Target, the UPF0301 protein PM1869 from Pasteurella multocida: MMELQDHFLIAMPQMEDDYFAHSVVYICEHNDQGTMGLVLNQPTDLSIAELCAKMNFMMKTDRTYGNDLVLAGGPVNIERGFILHTKTAQTFKHSYKVTDQLSLTTSADIIDTFGTAQAPEKYLVALGCASWTVNQLESEIANNDWLVVPANNRILFDVPYEDRWLEANLLLGIQHHNFAHQAGHC

Starting minibinder, 63 residues: ERRYRPFFFDRNPRYQFVLIDLNDPEDRRLFEEARERFSPDNISPYRISGNPDRFIFIIELDR

A model of the two together, with the target as the first chain:
């Protein structure tokens, strides 16, 4: 069984699904029940501050946190918020440990920390997610719809949204090029 | 009954979220249905960057 949690999926140019064309997906959960991930390069023009204000959450003024954009994380559960974030001293009501350093939280208590010293050092907010049933993602990978690379925090949190597909592809590019070169032997 | 819920349902049950692709006839019908049910002031569109025909609409239910 592939270990796909904490990896990026990079949509290949032959990807025919319009939603996922040129997408980069971070895999938050991969187990014997299926796979769930967040699309990283489809921001909305909704800021995190605007979402919080609309939902009547108390948010301390912090333009760094409030100016980041809410992501369209995928077509499933669009009414659900998903907050991927670095480890914090406190725990949140509905939180899943993705790695020792990253958690996925879906409870509102994390939003009360935004703009305070207790906020995660880095976080992203998505509405909706991408979901695969058991073995579906593995079949799509075998069909060359996706390439897979271990994730890194720079692409998750720091690379501008429009550059993420290219940056993730560059991480894989030497290995992908070398594999194709060896297989084809000119 | 299928209703959109905010991801923080326990705080803001008055909002619905809809993913709309204007190139999809089913999504256009869903949007037109929403426009008949709700005031324009209750529907807030948010574009998905890089895709001018896709939006997340946040619909305020009976305020």

The site combined a loop at target Gln42 to Leu46, a helical patch at Leu51, Lys54 and Met55, and a stretch from Pro75 to Gly81. The binder laid its three strands across it, pairing backbone to backbone with target Pro43 and Asp45. All structures and outcomes here are predictions from a structural model, unverified by measurement.

## Design 1: positions 7, 8, 46

With p.Phe7Asn + p.Phe8Tyr + p.Tyr46Trp, predicted binding was reduced relative to the start. Binder Phe7 had rested on target Arg80 and Gly81, and binder Tyr46 on target Asp45, Leu46 and Lys54. No reliable pose emerged to show what replaced those contacts.

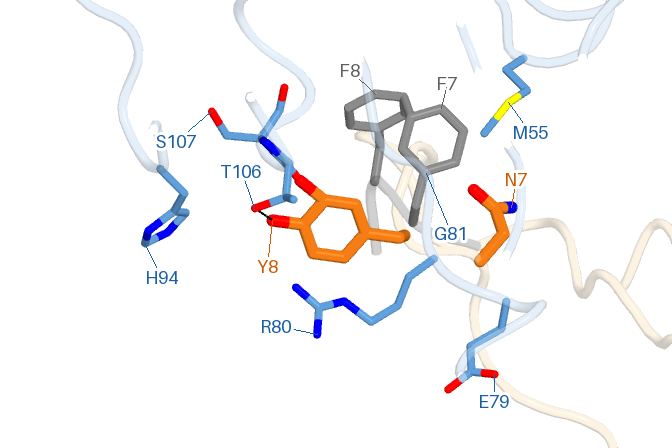
The swaps p.Phe7Asn + p.Phe8Tyr near target Arg80, Gly81 and Thr106, with old side chains gray, new ones orange and target residues blue. These views use one predicted model apiece and draw its polar contacts as dashes; the text follows the consensus of the predictions, so the two can differ.

## Design 2: positions 8, 12, 46

The swaps p.Phe8Leu + p.Asn12Asp + p.Tyr46Gln scored below the start, and the binder's placement was uncertain. Binder Asn12 had hydrogen-bonded to the backbone of target Met55. Aspartate lacks asparagine's hydrogen-bond donor, which may have contributed.

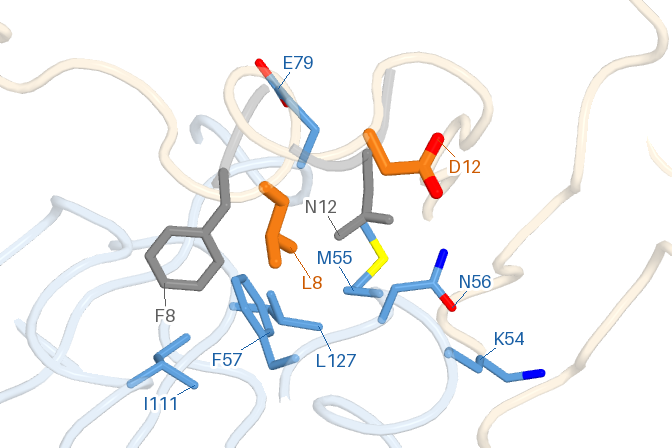
The swaps p.Phe8Leu + p.Asn12Asp near target Lys54, Met55 and Glu79.

## Design 3: positions 5, 18

With p.Arg5Gly + p.Val18Tyr, the modelled interaction got stronger, and this became the running best. Gly5 only grazed target Arg80, and neither residue at 18 made lasting contact. However, binder Arg3 gained a salt bridge to target Glu29, while binder Tyr4 reached target Met36 and Thr106. Glycine's flexibility may have let this loop settle.

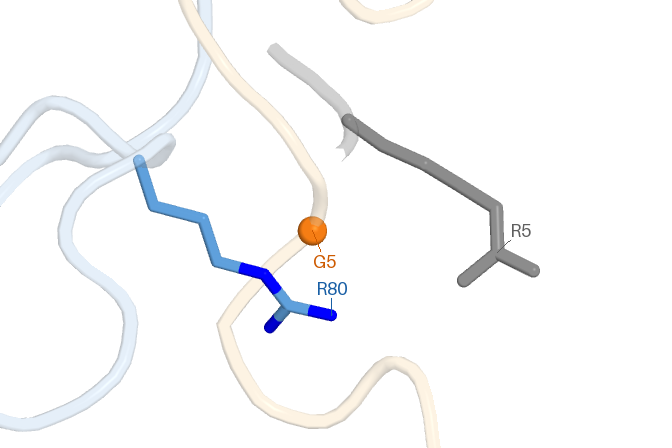
The swap p.Arg5Gly beside target Arg80, with the old binder laid onto the new pose.

## Design 4: positions 2, 48

The pair p.Arg2Tyr + p.Ile48Glu came out far behind in the prediction, without a dependable pose. Arg2 had made no lasting contact, whereas Ile48 had packed against target Gln42 and Ala72. A charge probably suited that partly nonpolar spot poorly.

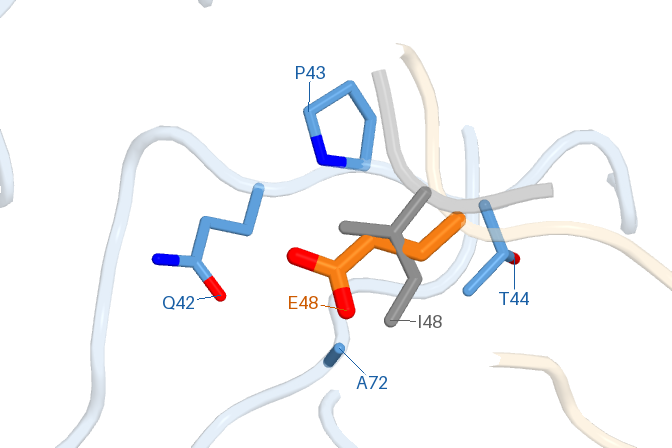
The swap p.Ile48Glu near target Gln42 and Ala72.

## Design 5: positions 56, 58

After p.Ile56Val + p.Ile58Phe, predicted binding was greatly reduced. Ile56 had touched target Ala72 and Ile78, and Ile58 target Lys54. Shrinking one and enlarging the other may have spoiled the strand's fit, though the new pose was too uncertain to tell.

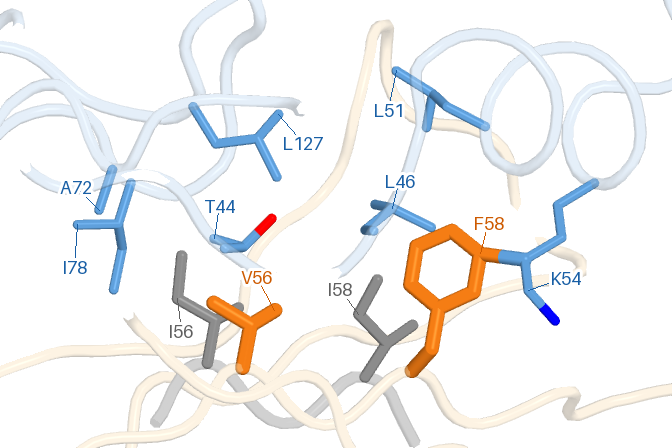
The swaps p.Ile56Val + p.Ile58Phe near target Lys54, Ala72 and Ile78.

## Design 6: positions 1, 4, 46

The set p.Glu1Asp + p.Tyr4Phe + p.Tyr46Trp scored far below the running best and could not be placed reliably. Tyr4 had hydrogen-bonded to target Glu29, and Tyr46 to target Glu50. Both replacements stayed aromatic but lacked the hydroxyl, a plausible cost.

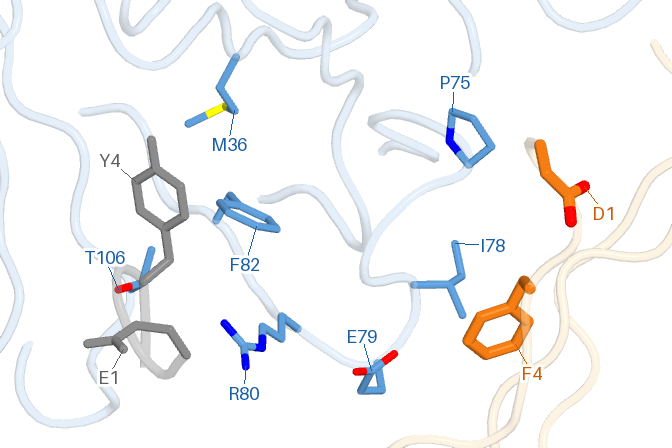
The swaps p.Glu1Asp + p.Tyr4Phe, laid onto the earlier pose, with target Met36, Phe82 and Thr106.

## Design 7: position 47

The single swap p.Arg47Pro improved predicted binding and was carried forward. Proline kept the backbone pairing with target Asp45 and traded a further hydrogen bond for packing against that residue. Its ring may have stiffened the strand in a useful shape, outweighing contacts lost at binder Ser49 and Arg54.

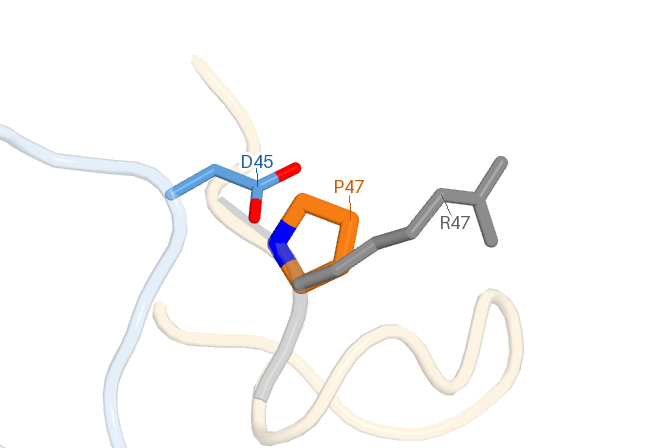
The swap p.Arg47Pro beside target Asp45.

## Design 8: positions 4, 46, 48

With p.Tyr4Glu + p.Tyr46Asn + p.Ile48His, the modelled interaction got much weaker. The old side chains had packed against target residues including Phe82, Leu46 and Ala72, respectively. More polar replacements probably sacrificed that packing, but no trustworthy pose was obtained.

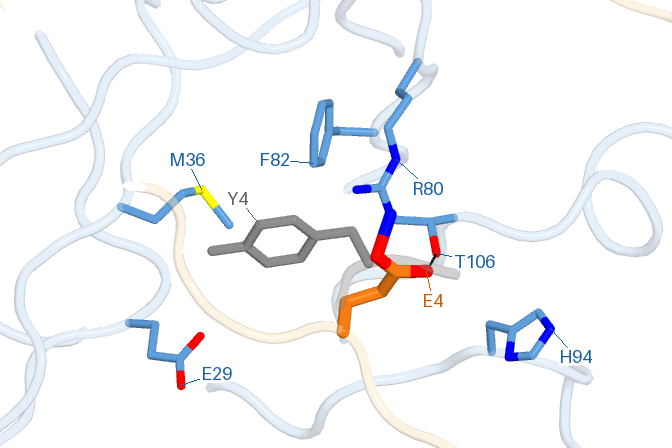
The swap p.Tyr4Glu near target Glu29, Met36 and Phe82.

## Design 9: positions 7, 46

The pair p.Phe7Leu + p.Tyr46His came out ahead in the prediction and became the running best. Leu7 kept phenylalanine's contacts with target Glu79 and Arg80. His46 stayed against target Leu46, let go of target Glu50 and Lys54, and hydrogen-bonded to target Asp45. A compact polar ring may suit this acidic loop, although neither swap was tested alone.

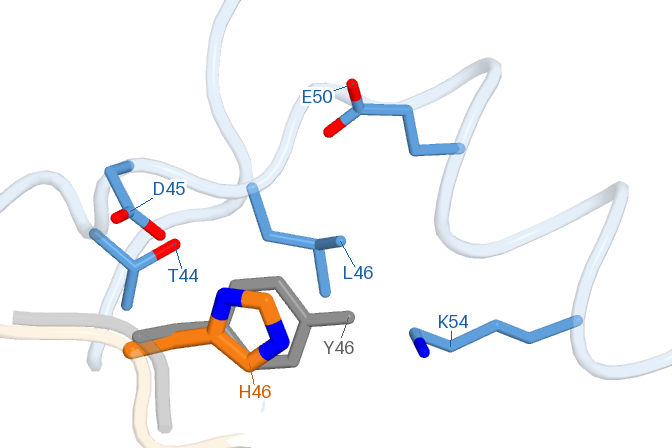
The swap p.Tyr46His near target Asp45, Leu46, Glu50 and Lys54.

## Design 10: positions 6, 16, 46

The design with p.Pro6Asp + p.Gln16Leu + p.His46Val was expected to be a much weaker binder. Val46 packed against target Thr44 and Leu46 but could not replace histidine's hydrogen bond to target Asp45. Asp6 lost proline's contact with target His94, while position 16 stayed off the interface. Either loss could have mattered.

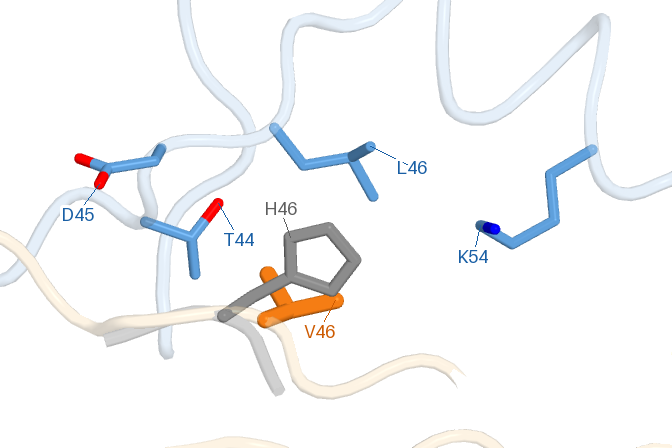
The swap p.His46Val near target Thr44, Asp45 and Leu46.

## Design 11: positions 18, 19, 54

Together, p.Tyr18Trp + p.Leu19Phe + p.Arg54His scored far below the running best. Binder Leu19 had touched target Tyr19, Pro75 and Ile78, whereas phenylalanine reached only Ile78, perhaps because its flat ring fitted less well. Binder positions 18 and 54 also lost their glancing contacts.

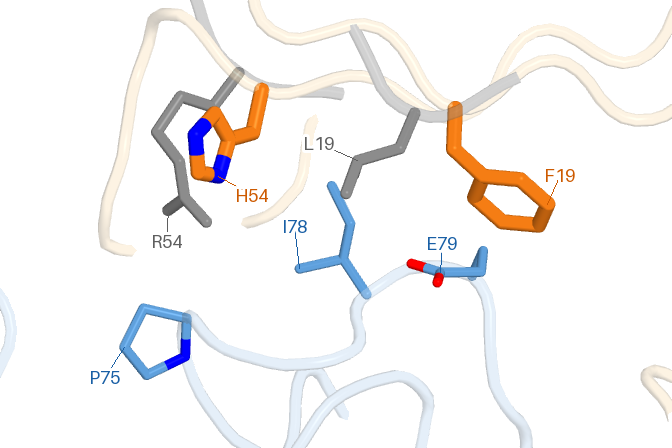
The swaps p.Leu19Phe + p.Arg54His with target Pro75, Ile78 and Glu79, the old binder laid onto the new pose.

## Design 12: positions 17, 30, 49

With p.Phe17Ala + p.Leu30Phe + p.Ser49Arg, predicted binding was greatly improved, and all three were carried forward. Arg49 kept serine's backbone bond to target Pro43, packed against it and added a salt bridge to target Glu162. Position 30 stayed out of contact.

Ala17 gave up phenylalanine's packing against target Met55, Ile78, Glu79 and Leu127. Meanwhile, binder Phe8 left target Ile83 and Thr106, gaining contact with target Leu51 and a backbone bond to target Glu79. The smaller residue may have made room for the binder's loop, so the gain could reflect repacking, the salt bridge or both.

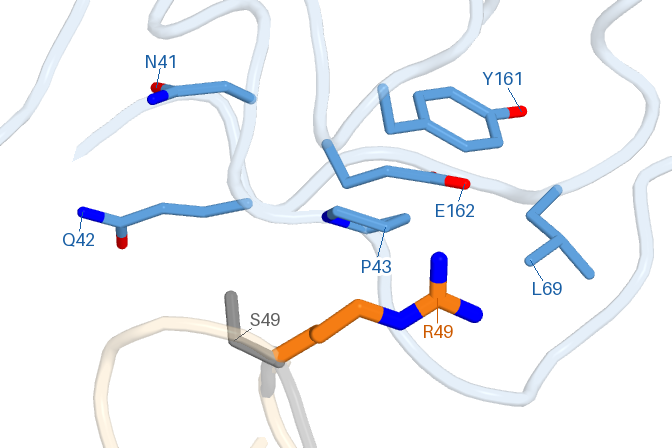
The swap p.Ser49Arg near target Pro43 and Glu162.

## Design 13: positions 9, 49

After p.Phe9Val + p.Arg49Asn, the modelled interaction got weaker. Phe9 had covered the hydrophobic target residues Leu51, Met55 and Leu127, but valine touched only target Glu79. Asn49 bonded to the backbone of target Asn41 and lost the salt bridge. Both losses plausibly contributed.

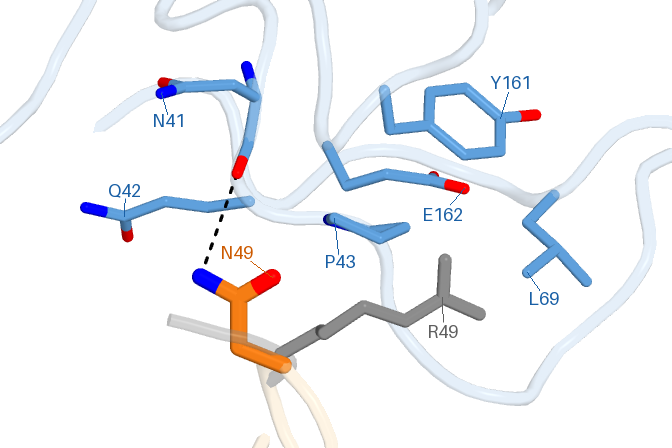
The swap p.Arg49Asn near target Asn41, Pro43 and Glu162.

## Design 14: positions 4, 8, 51

The set p.Tyr4Met + p.Phe8Leu + p.Asn51Pro came out far behind in the prediction. Met4 lost tyrosine's hold on the target, and Leu8 retained only target Met55 and Ile111 from phenylalanine's broad footprint. Pro51 touched target Tyr19 and Gln42 without asparagine's hydrogen bonds to them. The three effects could not be separated.

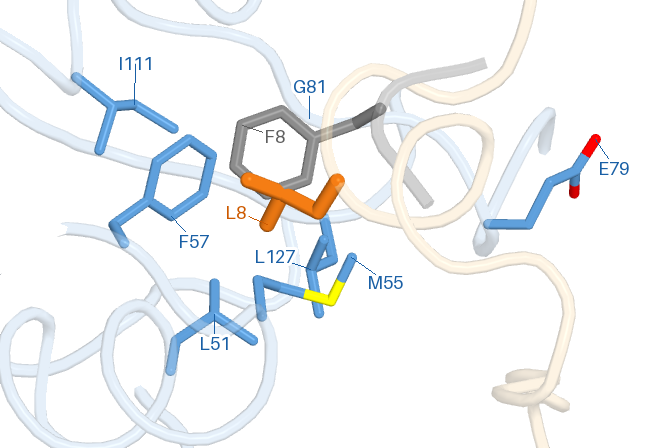
The swap p.Phe8Leu near target Leu51, Met55 and Ile111.

## Design 15: positions 4, 7

With p.Tyr4Glu + p.Leu7Met, predicted binding was reduced. Met7 kept contact with target Arg80 and added target Glu79, but Glu4 lost tyrosine's contacts with target Glu29, Arg80, Phe82 and Thr106. Their loss seemed the likelier cause, perhaps worsened by repulsion from target Glu29.

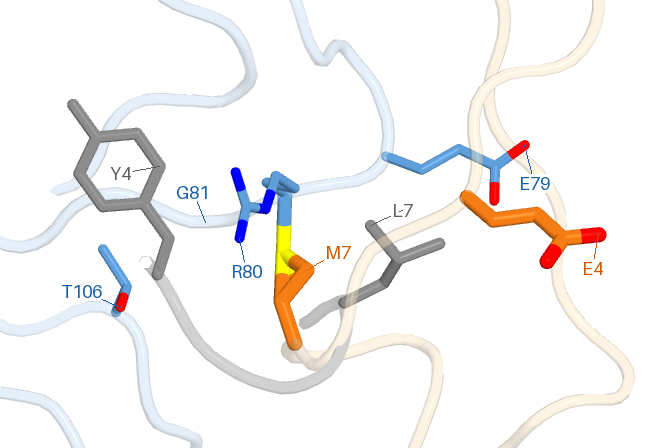
The swaps p.Tyr4Glu + p.Leu7Met near target Glu79, Arg80 and Thr106, the old binder laid onto the new pose.

## Design 16: position 51

The swap p.Asn51His left predicted binding essentially unchanged and was not kept. Histidine still lay against target Gln42 but lost the hydrogen bonds to it and to target Tyr19. Those bonds may have added little, as often happens where water competes.

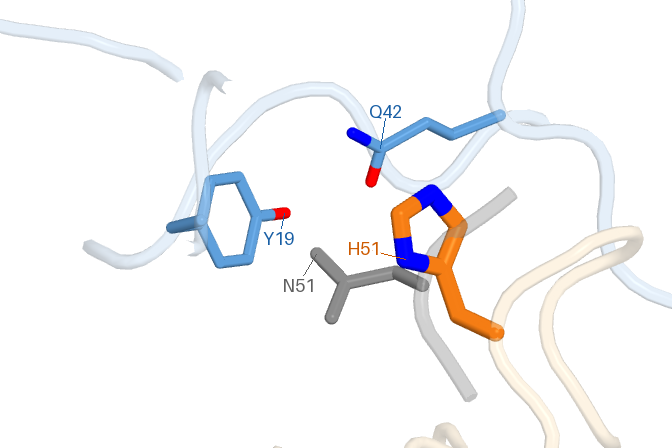
The swap p.Asn51His near target Tyr19 and Gln42.

## Design 17: positions 4, 15, 48

The design with p.Tyr4Arg + p.Tyr15Lys + p.Ile48Val was expected to be a much weaker binder. Arg4 replaced tyrosine's contacts with a backbone bond to target His94, Lys15 traded packing against target Lys54 for a hydrogen bond, and Val48 no longer reached target Ala72. The pose also shifted, with binder Phe8 leaving target Leu51 and Met55, which obscured each swap's share.

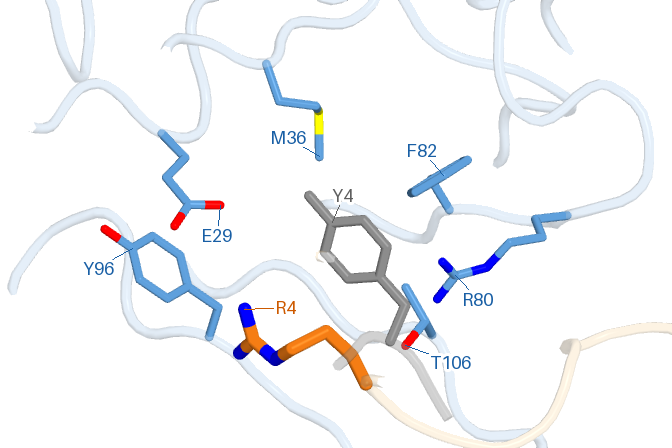
The swap p.Tyr4Arg near target Glu29, Phe82 and Thr106.

## The overall best

Design 12 scored far above the start, carrying p.Arg5Gly + p.Phe7Leu + p.Phe17Ala + p.Val18Tyr + p.Leu30Phe + p.Tyr46His + p.Arg47Pro + p.Ser49Arg. Its interface was predicted with confidence.

Its sequence: ERRYGPLFFDRNPRYQAYLIDLNDPEDRRFFEEARERFSPDNISPHPIRGNPDRFIFIIELDR

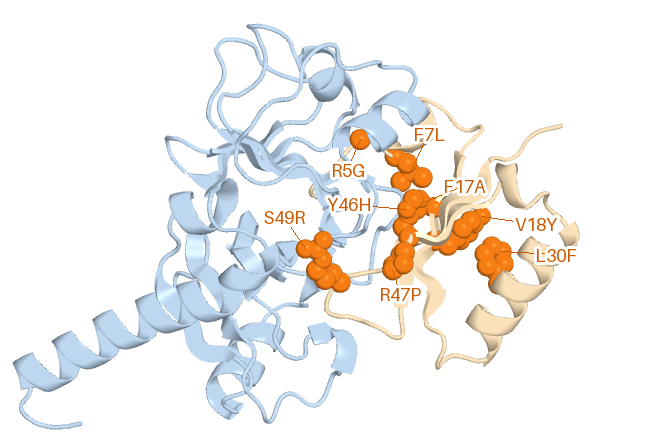
The final complex, with the target pale blue, the binder pale orange and side chains that differ from the start as orange spheres.

## What the predictions favored

In the binder's opening loop, the predictions favored aromatic anchors: Tyr4 against target Glu29, Phe82 and Thr106, and phenylalanines at 8 and 9 over target Leu51 and Met55. Small residues at binder positions 5 and 17 accompanied gains, possibly by letting those anchors settle.

Along target Gln42 to Leu46, they favored a hydrogen-bonding histidine at binder position 46, proline at 47, isoleucine at 48, and arginine at 49 reaching target Glu162. Binder Leu19, Ile56 and Ile58 supplied aliphatic packing, while position 51 tolerated histidine.

The changes to avoid were replacing binder Tyr4, shrinking Phe8 or Phe9, making position 48 polar or shorter, and putting bulkier rings at 19, 46 or 58. Only the gain from Pro47 was isolated, so the other preferences remain inferences from combined swaps.